Designing a minibinder against an Enterobacterales antitermination protein

The target is an antitermination protein from Enterobacterales.

Target sequence: MRDIQMVLERWGGWAASGNSSINYSPIAAGFKGLLPYTSKSRPSCCDNDGIAVDGAVGQLIKSGRTDEFELIELHYIHDISKSEIARKKKCSEGKIRQNLMVAETFIETCGIFR

Starting binder sequence: PPEYTREERAAKLRDSLERLREARREVVEYAAARGIDPNEPDYEGGPPAPELDEMIARIEAALRQ

A model of the two together, with the target as the first chain:
């Protein structure tokens, strides 16, 4: 059984390799120091899976859920931990965790409803 | 993308619904304890309640299909 976090982790590796057609927001300079060293062995997915997830992630943008999209991008594409995101945004990790869970659920249900 | 049976889809939707309802309870309780409004757009304790209600309604509608 595939869980949404595993799906998004593999999608993130695929998108980070330049395969996504979505225009991701520029990373704020304040997050630059948090980015991990480059790794060639990040998990990835096939193009068909990547394109399907891109479609669902794009629905966040079309629905006006830009803060949720940013969290997906920071956590899954740029591999930044929830605690590090919370520190930089000066908010609680609980807020980041819950907003990310809502974004993950939205994406998962877009795949179901397709 | 995997194809789900009707039962598998309903189970995943019920799981999502339960997580959203739990998050909504946490948001309301957090706000009540601090005397703040969980409906405001910059609510500090998590997603604002209207965003959770929108997602809950979306999943409830899907379960009726």
């Amino acid at each position: 059984m595939r869980d949404i976090q595993m799906v998004l982790e593999r999608w993130g590796g695929w998108a980070a390799s330049g395969n996504s057609s979505i225009n991701y927001s520029p990373i704020a300079a304040g997050f630059k120091g948090l980015l991990p060293y480059t790794s060639k062995s990040r998990p990835s997915c096939c193009d068909n899976d990547g394109i399907a997830v891109d479609g669902a992630v794009g629905q966040l943008i079309k629905s006006g859920r830009t803060d949720e999209f940013e969290l997906i991008e920071l956590h899954y594409i740029h591999d930044i931990s929830k605690s590090e995101i919370a520190r930089k945004k000066k908010c609680s990790e609980g807020k980041i965790r819950q907003n990310l869970m809502v974004a993950e659920t939205f994406i998962e249900t877009c795949g179901i409803f397709r | 993308p995997p194809e789900y049976t009707r039962e598998e889809r309903a189970a995943k939707l019920r799981d999502s619904l339960e997580r959203l309802r739990e998050a909504r309870r946490e948001v309301v309780e957090y706000a009540a304890a601090r005397g703040i409004d969980p409906n405001e757009p910059d609510y500090e304790g998590g997603p604002p309640a209207p965003e959770l209600d929108e997602m809950i309604a979306r999943i409830e509608a899907a379960l009726r299909q």

Every structure and every effect on binding described here is predicted by computation, not measured.

Problem: Binder Ala23, in the first helix, grazes target Gln98 and Met101, while binder Leu52, in the second, just reaches target Val102. What does A23L/L52R do?

Solution: It brings a large predicted loss, so the starting design remains the baseline. The variant cannot be placed reliably on the target. Crowding or a partly buried charge could be responsible, but the two substitutions cannot be judged separately.

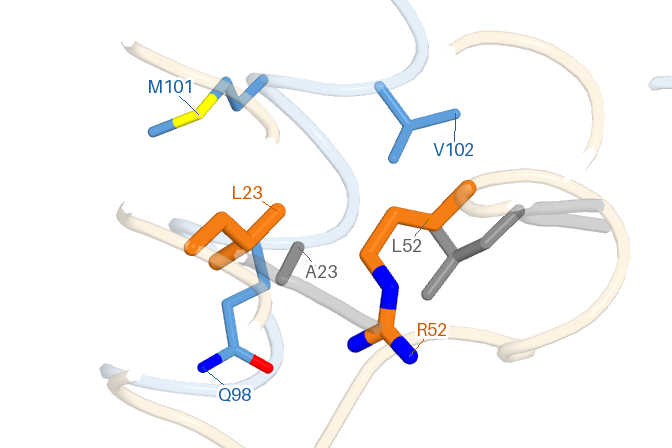
A23L/L52R near target Gln98, Met101 and Val102, with old side chains in gray, new ones in orange and target residues in blue. Only one of the repeated predictions is pictured each time, with dashes for its possible hydrogen bonds; the text follows the consensus of the predictions, so the two can differ.

Problem: Binder Glu54, in the second helix, has only marginal contact with target Arg65. Does removing its charge with E54Q matter?

Solution: The substitution is predicted to be neutral and is not kept. Glutamine meets target Arg65 just as lightly, suggesting that the charge contributes little in this arrangement.

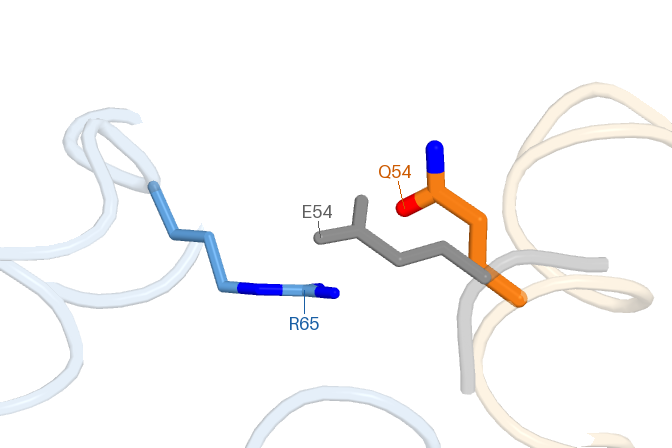
E54Q beside target Arg65.

Problem: Binder Ala23 lies near target Gln98 and Met101, and binder Glu26, a turn further along, hydrogen-bonds to the same glutamine. How does A23D/E26Y fare?

Solution: The pair is computed to be strongly unfavorable, and no dependable complex emerges. Both variants that enlarge binder Ala23 do badly, so space there may be tight, although each carries another substitution that could be to blame.

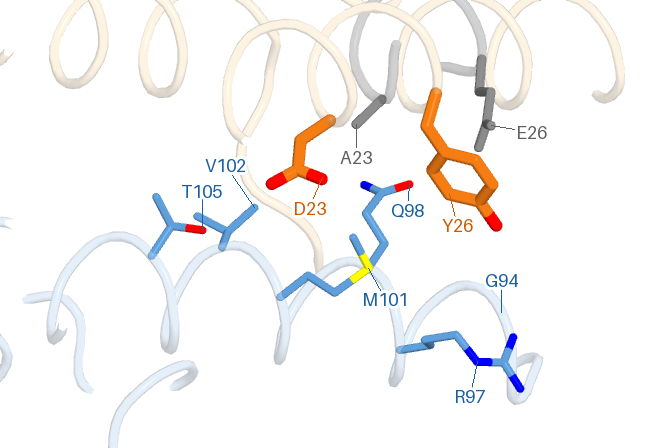
A23D/E26Y with target residues including Gln98 and Met101.

Problem: Binder Ser16, in the first helix, brushes target Thr105 and Glu108. What happens with S16F?

Solution: A large loss is predicted, and serine stays. There is no trustworthy structure to inspect, but a phenyl ring may be too bulky where this helix approaches the target.

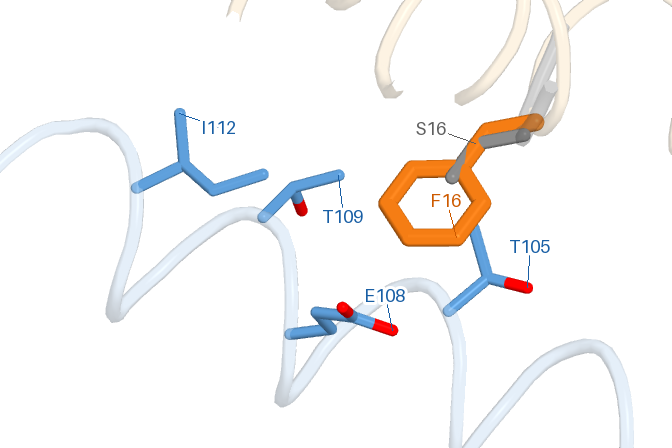
S16F with target Thr105, Glu108, Thr109 and Ile112.

Problem: Binder Pro47, in the loop between the helices, rests against target Gln98, Asn99 and Val102. What is the effect of P47L?

Solution: It is predicted to be highly deleterious, and the binder's placement becomes uncertain. Leucine is also nonpolar, so the likely difficulty is its larger size or the loss of proline's restraint on the backbone.

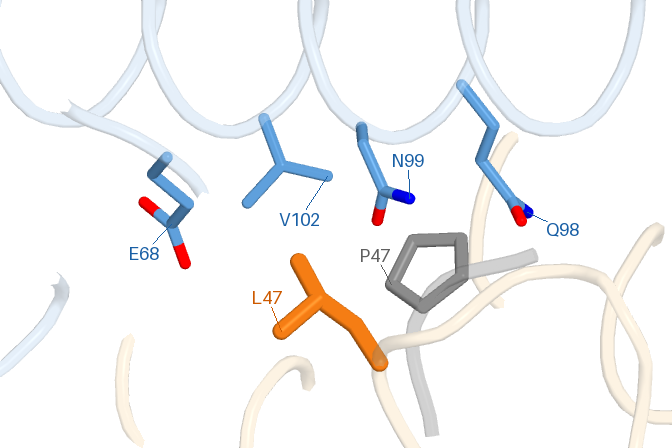
P47L with target Glu68, Gln98, Asn99 and Val102.

Problem: In the binder's first helix, Arg9 leans on target Ile112, and Leu20 on target Met101 and Thr105. How does R9Y/L20S compare with the baseline?

Solution: It is computed to be unfavorable and is dropped. No convincing binding arrangement is found. Serine would offer target Met101 much less nonpolar surface than leucine does, though the tyrosine may also contribute.

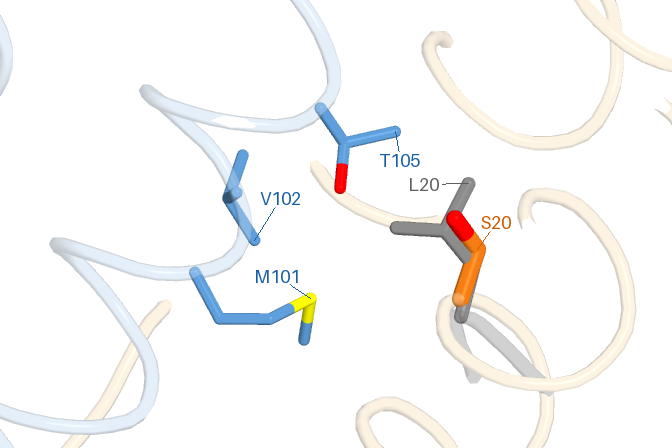
L20S, laid onto the earlier design's pose, with target Met101, Val102 and Thr105.

Problem: Binder Arg9 lies against target Ile112. What does R9M do alone?

Solution: The result is a predicted loss, again without a reliable complex. Methionine should suit an isoleucine neighbor, so the arginine's charge may matter in a way that this contact does not explain.

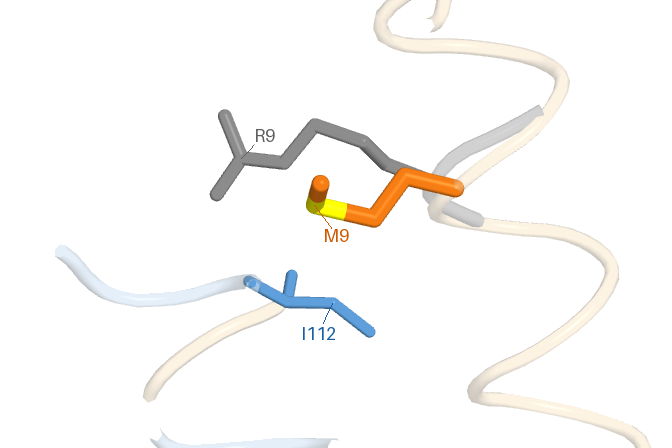
R9M, laid onto the earlier design's pose, with target Ile112.

Problem: Binder Gly45, in the connecting loop, skims target Lys95 and Gln98. What follows from G45M?

Solution: The predicted gain is large, and this variant becomes the baseline. The methionine only grazes target Lys95, but the binder shifts position. Its Pro1 now meets target Asp49, its Pro2 meets target Phe113, and its Tyr4 hydrogen-bonds to target Asp3. Binder Arg9 and Lys12 leave target Ile112, and that lysine loses its salt bridge to target Glu108. Replacing a flexible glycine may reshape the loop and favor this new seating, since the methionine's own contact explains little.

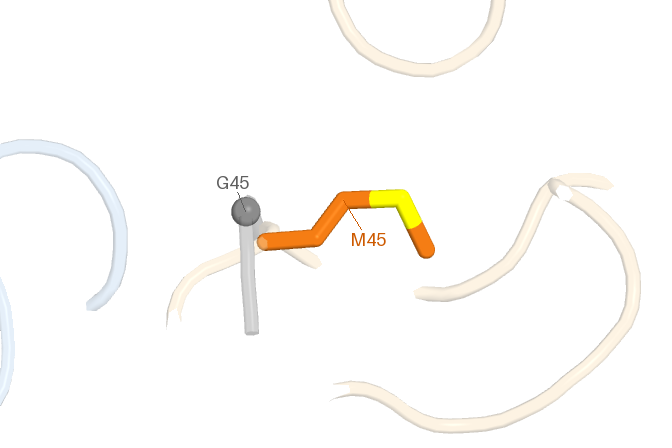
G45M, with no target residue close enough to be drawn.

Problem: Binder Arg19, in the first helix, now lies against target Arg2, bringing two positive charges together. How does R19Q fare?

Solution: It is predicted to be neutral, so the baseline is unchanged. Glutamine keeps the contact without the like charge, and binder Met55 gains contact with target Val102. The repulsion apparently costs little.

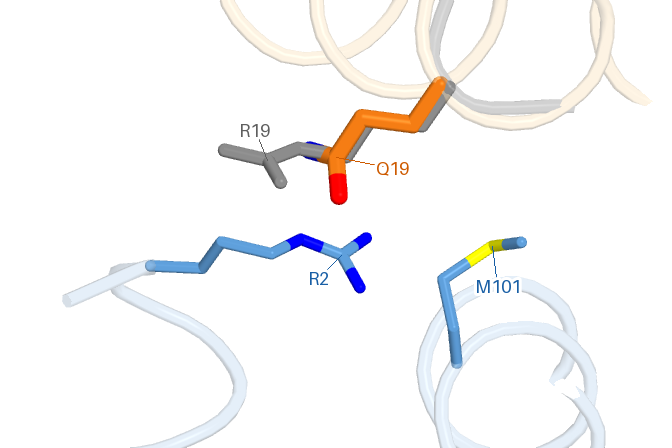
R19Q with target Arg2 and Met101.

Problem: Binder Arg19 touches target Arg2. In the second helix, binder Arg58 lies across target Phe106 and Thr109 and hydrogen-bonds to the latter. What does R19M/R58N do?

Solution: The pair is predicted to be very harmful. The methionine contacts target Arg2 and Met101, but the asparagine only brushes target Phe113. Other contacts rearrange: binder Glu51 gains a salt bridge to target Arg65, for example, while binder Ser16 loses a hydrogen bond to target Arg2. Losing the reach of binder Arg58 is a plausible cause, though it is not tested alone.

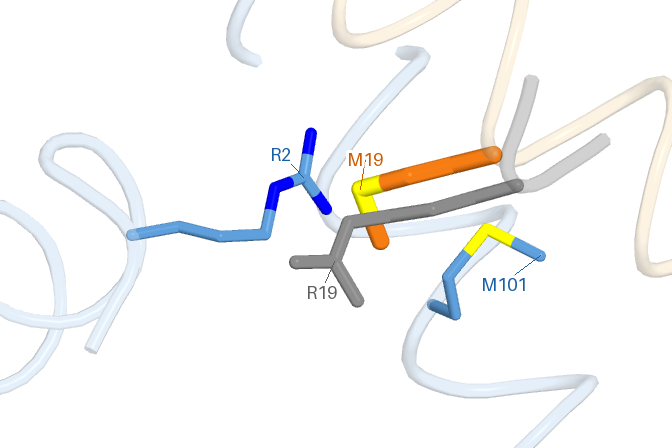
R19M with target Arg2 and Met101.

Problem: Binder Glu44, in the loop, hydrogen-bonds to the backbone of target Ser92, and binder Glu54 now forms a salt bridge with target Arg65. What comes of E44Y/E54D?

Solution: This variant is computed to be unfavorable. The tyrosine bonds to target Ser92 through its own backbone, while the shorter aspartate scarcely reaches target Arg65. The broken salt bridge could account for the result, as could the altered loop.

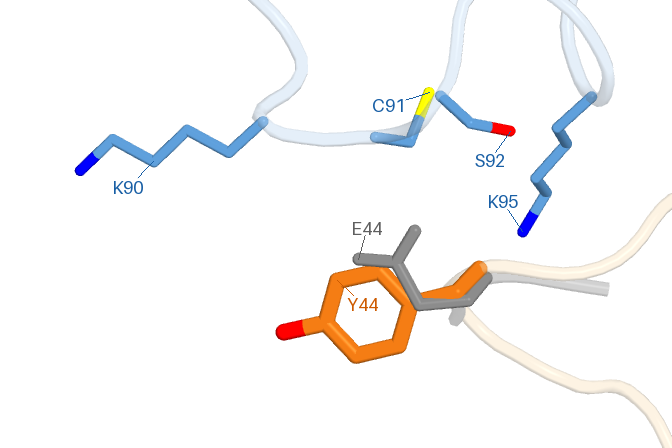
E44Y with target Lys90, Cys91, Ser92 and Lys95.

Problem: Binder Tyr43, in the loop, rests on target Lys90, hydrogen-bonds to the backbones of target Lys89 and Lys90, and bonds through its own backbone to target Lys95. Binder Arg19 still adjoins target Arg2. How does R19Q/Y43P compare?

Solution: It is predicted to be beneficial, and both substitutions enter the baseline. Binder Pro43 makes a backbone-to-backbone hydrogen bond with target Ser92, binder Gln19 stays on target Arg2, and binder Pro1 picks up target Val7. Because R19Q alone is neutral, Y43P probably supplies the gain, perhaps by holding the loop in a shape suited to backbone pairing.

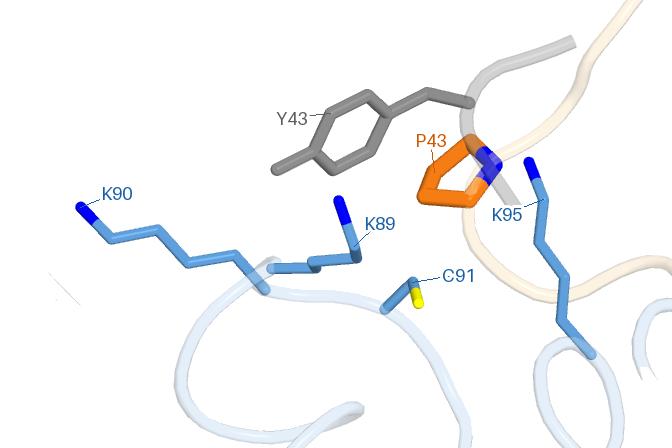
Y43P with target Lys89, Lys90, Cys91 and Lys95.

Problem: Binder Leu20 contacts target Met101, and binder Pro43 pairs with the backbone of target Ser92. What is the effect of L20V/P43F?

Solution: A loss is predicted, and neither substitution is kept. Valine still reaches target Met101, but phenylalanine finds no lasting contact. The missing backbone bond is a likely reason, although the smaller valine may share the blame.

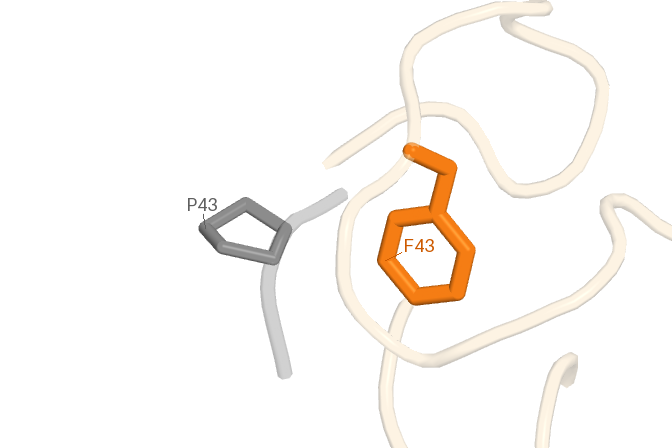
P43F, with the old binder laid onto the new pose and no target residue close enough to be drawn.

Problem: Binder Leu13, in the first helix, lightly touches target Glu108 and Thr109. Binder Gly46, in the loop, skims target Lys95, Gln98 and Asn99. What happens with L13K/G46Q?

Solution: The variant is predicted to be strongly deleterious. The lysine hydrogen-bonds to the backbone of target Arg114, and the glutamine lies on target Lys95. However, binder Pro1 leaves target Val7 and Phe113, and binder Asp42 loses its backbone bond to target Lys95. The new contacts seem to come at the expense of the wider fit.

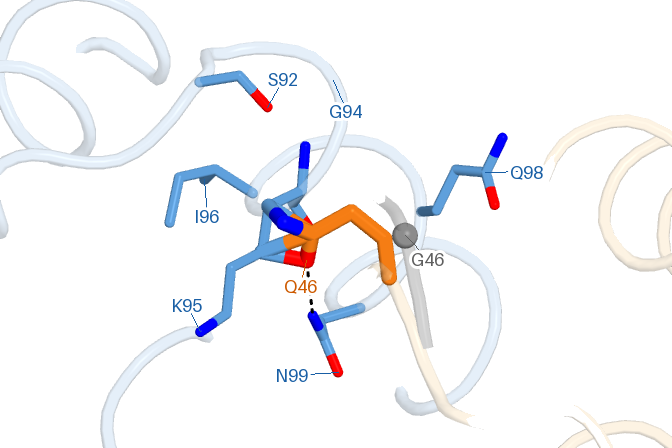
G46Q with target residues including Lys95, Gln98 and Asn99.

Problem: Binder Pro2, in the N-terminal tail, sits on target Phe113, and binder Ile59, in the second helix, on target Thr105. What does P2M/I59V do?

Solution: It is computed to be favorable and becomes the baseline. Binder Met2 nestles among target Val7, Asp49, Val53, Ile112 and Phe113, and its backbone hydrogen-bonds to that of target Arg114. Binder Pro1 gives up its contacts there, and binder Val59 only grazes target Thr105 and Thr109. A flexible methionine filling this mostly nonpolar patch is the likely explanation, though no variant isolates it.

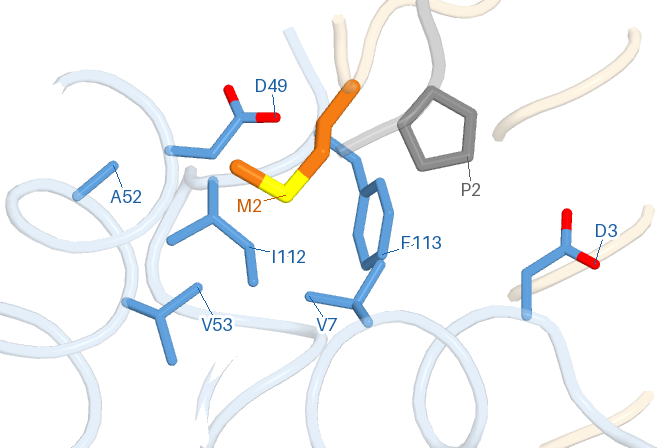
P2M with target residues including Val7, Asp49, Val53, Ile112 and Phe113.

Problem: Binder Arg9 now just reaches target Phe113, while binder Pro43 pairs with target Ser92. How does R9K/P43V fare?

Solution: The pair is predicted to be harmless but offers no gain, so the baseline stands. Binder Lys9 and Lys12 settle against target Phe113, and valine preserves the backbone bond to target Ser92. Binder position 43 therefore seems to accept a compact residue other than proline.

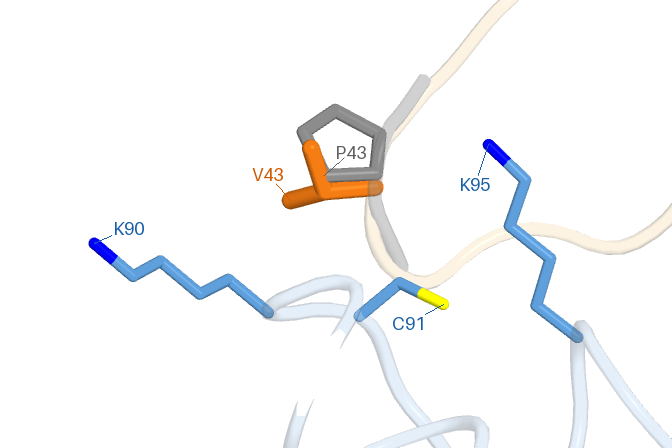
P43V with target Lys90, Cys91 and Lys95.

Problem: Binder Pro47 rests on target Gln98 and Asn99. What follows from P47T?

Solution: The predicted effect is neutral, and proline stays. Threonine contacts target Gln98 and Val102, hydrogen-bonds to target Asn99, and bonds through its backbone to target Gln98. That glutamine gains contact with binder Ala23 but loses its bond to binder Glu26, so the changes may cancel. Threonine's small size may explain why it fares better than leucine, although the baselines differ.

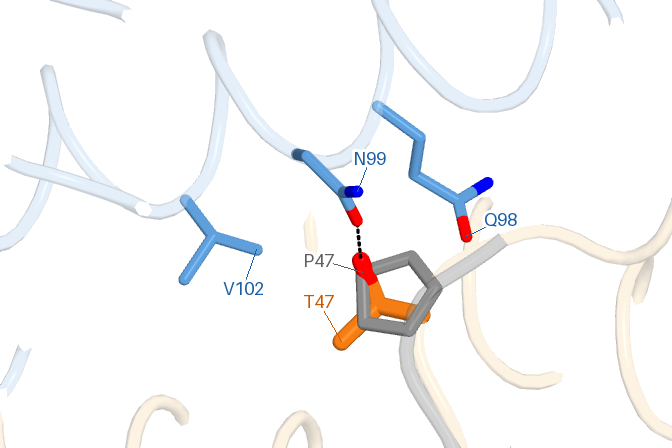
P47T with target Gln98, Asn99 and Val102.

The best design overall carries P2M/R19Q/Y43P/G45M/I59V. It shows a large predicted gain over the start, and its interface is modelled with confidence.

Final binder sequence: PMEYTREERAAKLRDSLEQLREARREVVEYAAARGIDPNEPDPEMGPPAPELDEMIARVEAALRQ

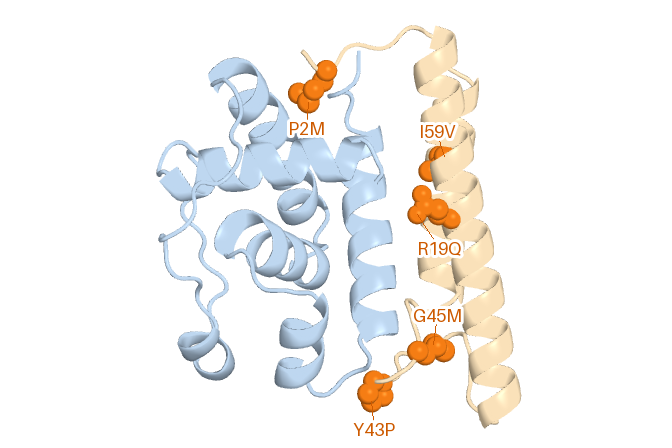
The whole final complex, with the target in pale blue, the binder in pale orange and side chains that differ from the start as orange spheres.

At the binder's N-terminus, the predictions favor a flexible nonpolar side chain, Met2, in the patch around target Val7, Val53, Ile112 and Phe113. Nearby, binder Tyr4 and Lys12 give target Asp3 a hydrogen bond and a salt bridge. In the binder's connecting loop, they favor methionine over glycine at 45 and compact residues at 43 and 47, with the backbone of residues 42 to 44 bonding to target Ser92 and Lys95.

Along the helices, the favored design sets nonpolar binder Leu20 and Met55 against the surface formed by target Met101, Val102, Thr105 and Phe106. Long polar side chains complete the fit: binder Arg58 reaches target Phe106 and Thr109, binder Glu54 pairs with target Arg65, and binder Glu26 bonds to target Gln98. The small binder Ser16 bonds to target Arg2 and Glu108.

The predictions disfavor phenylalanine at binder position 16, leucine at 47 and methionine at 9, at least in the starting design. Less directly, paired substitutions argue against aromatic rings at binder position 43, larger residues at 23 and 46, and shorter ones at 20, 54 and 58.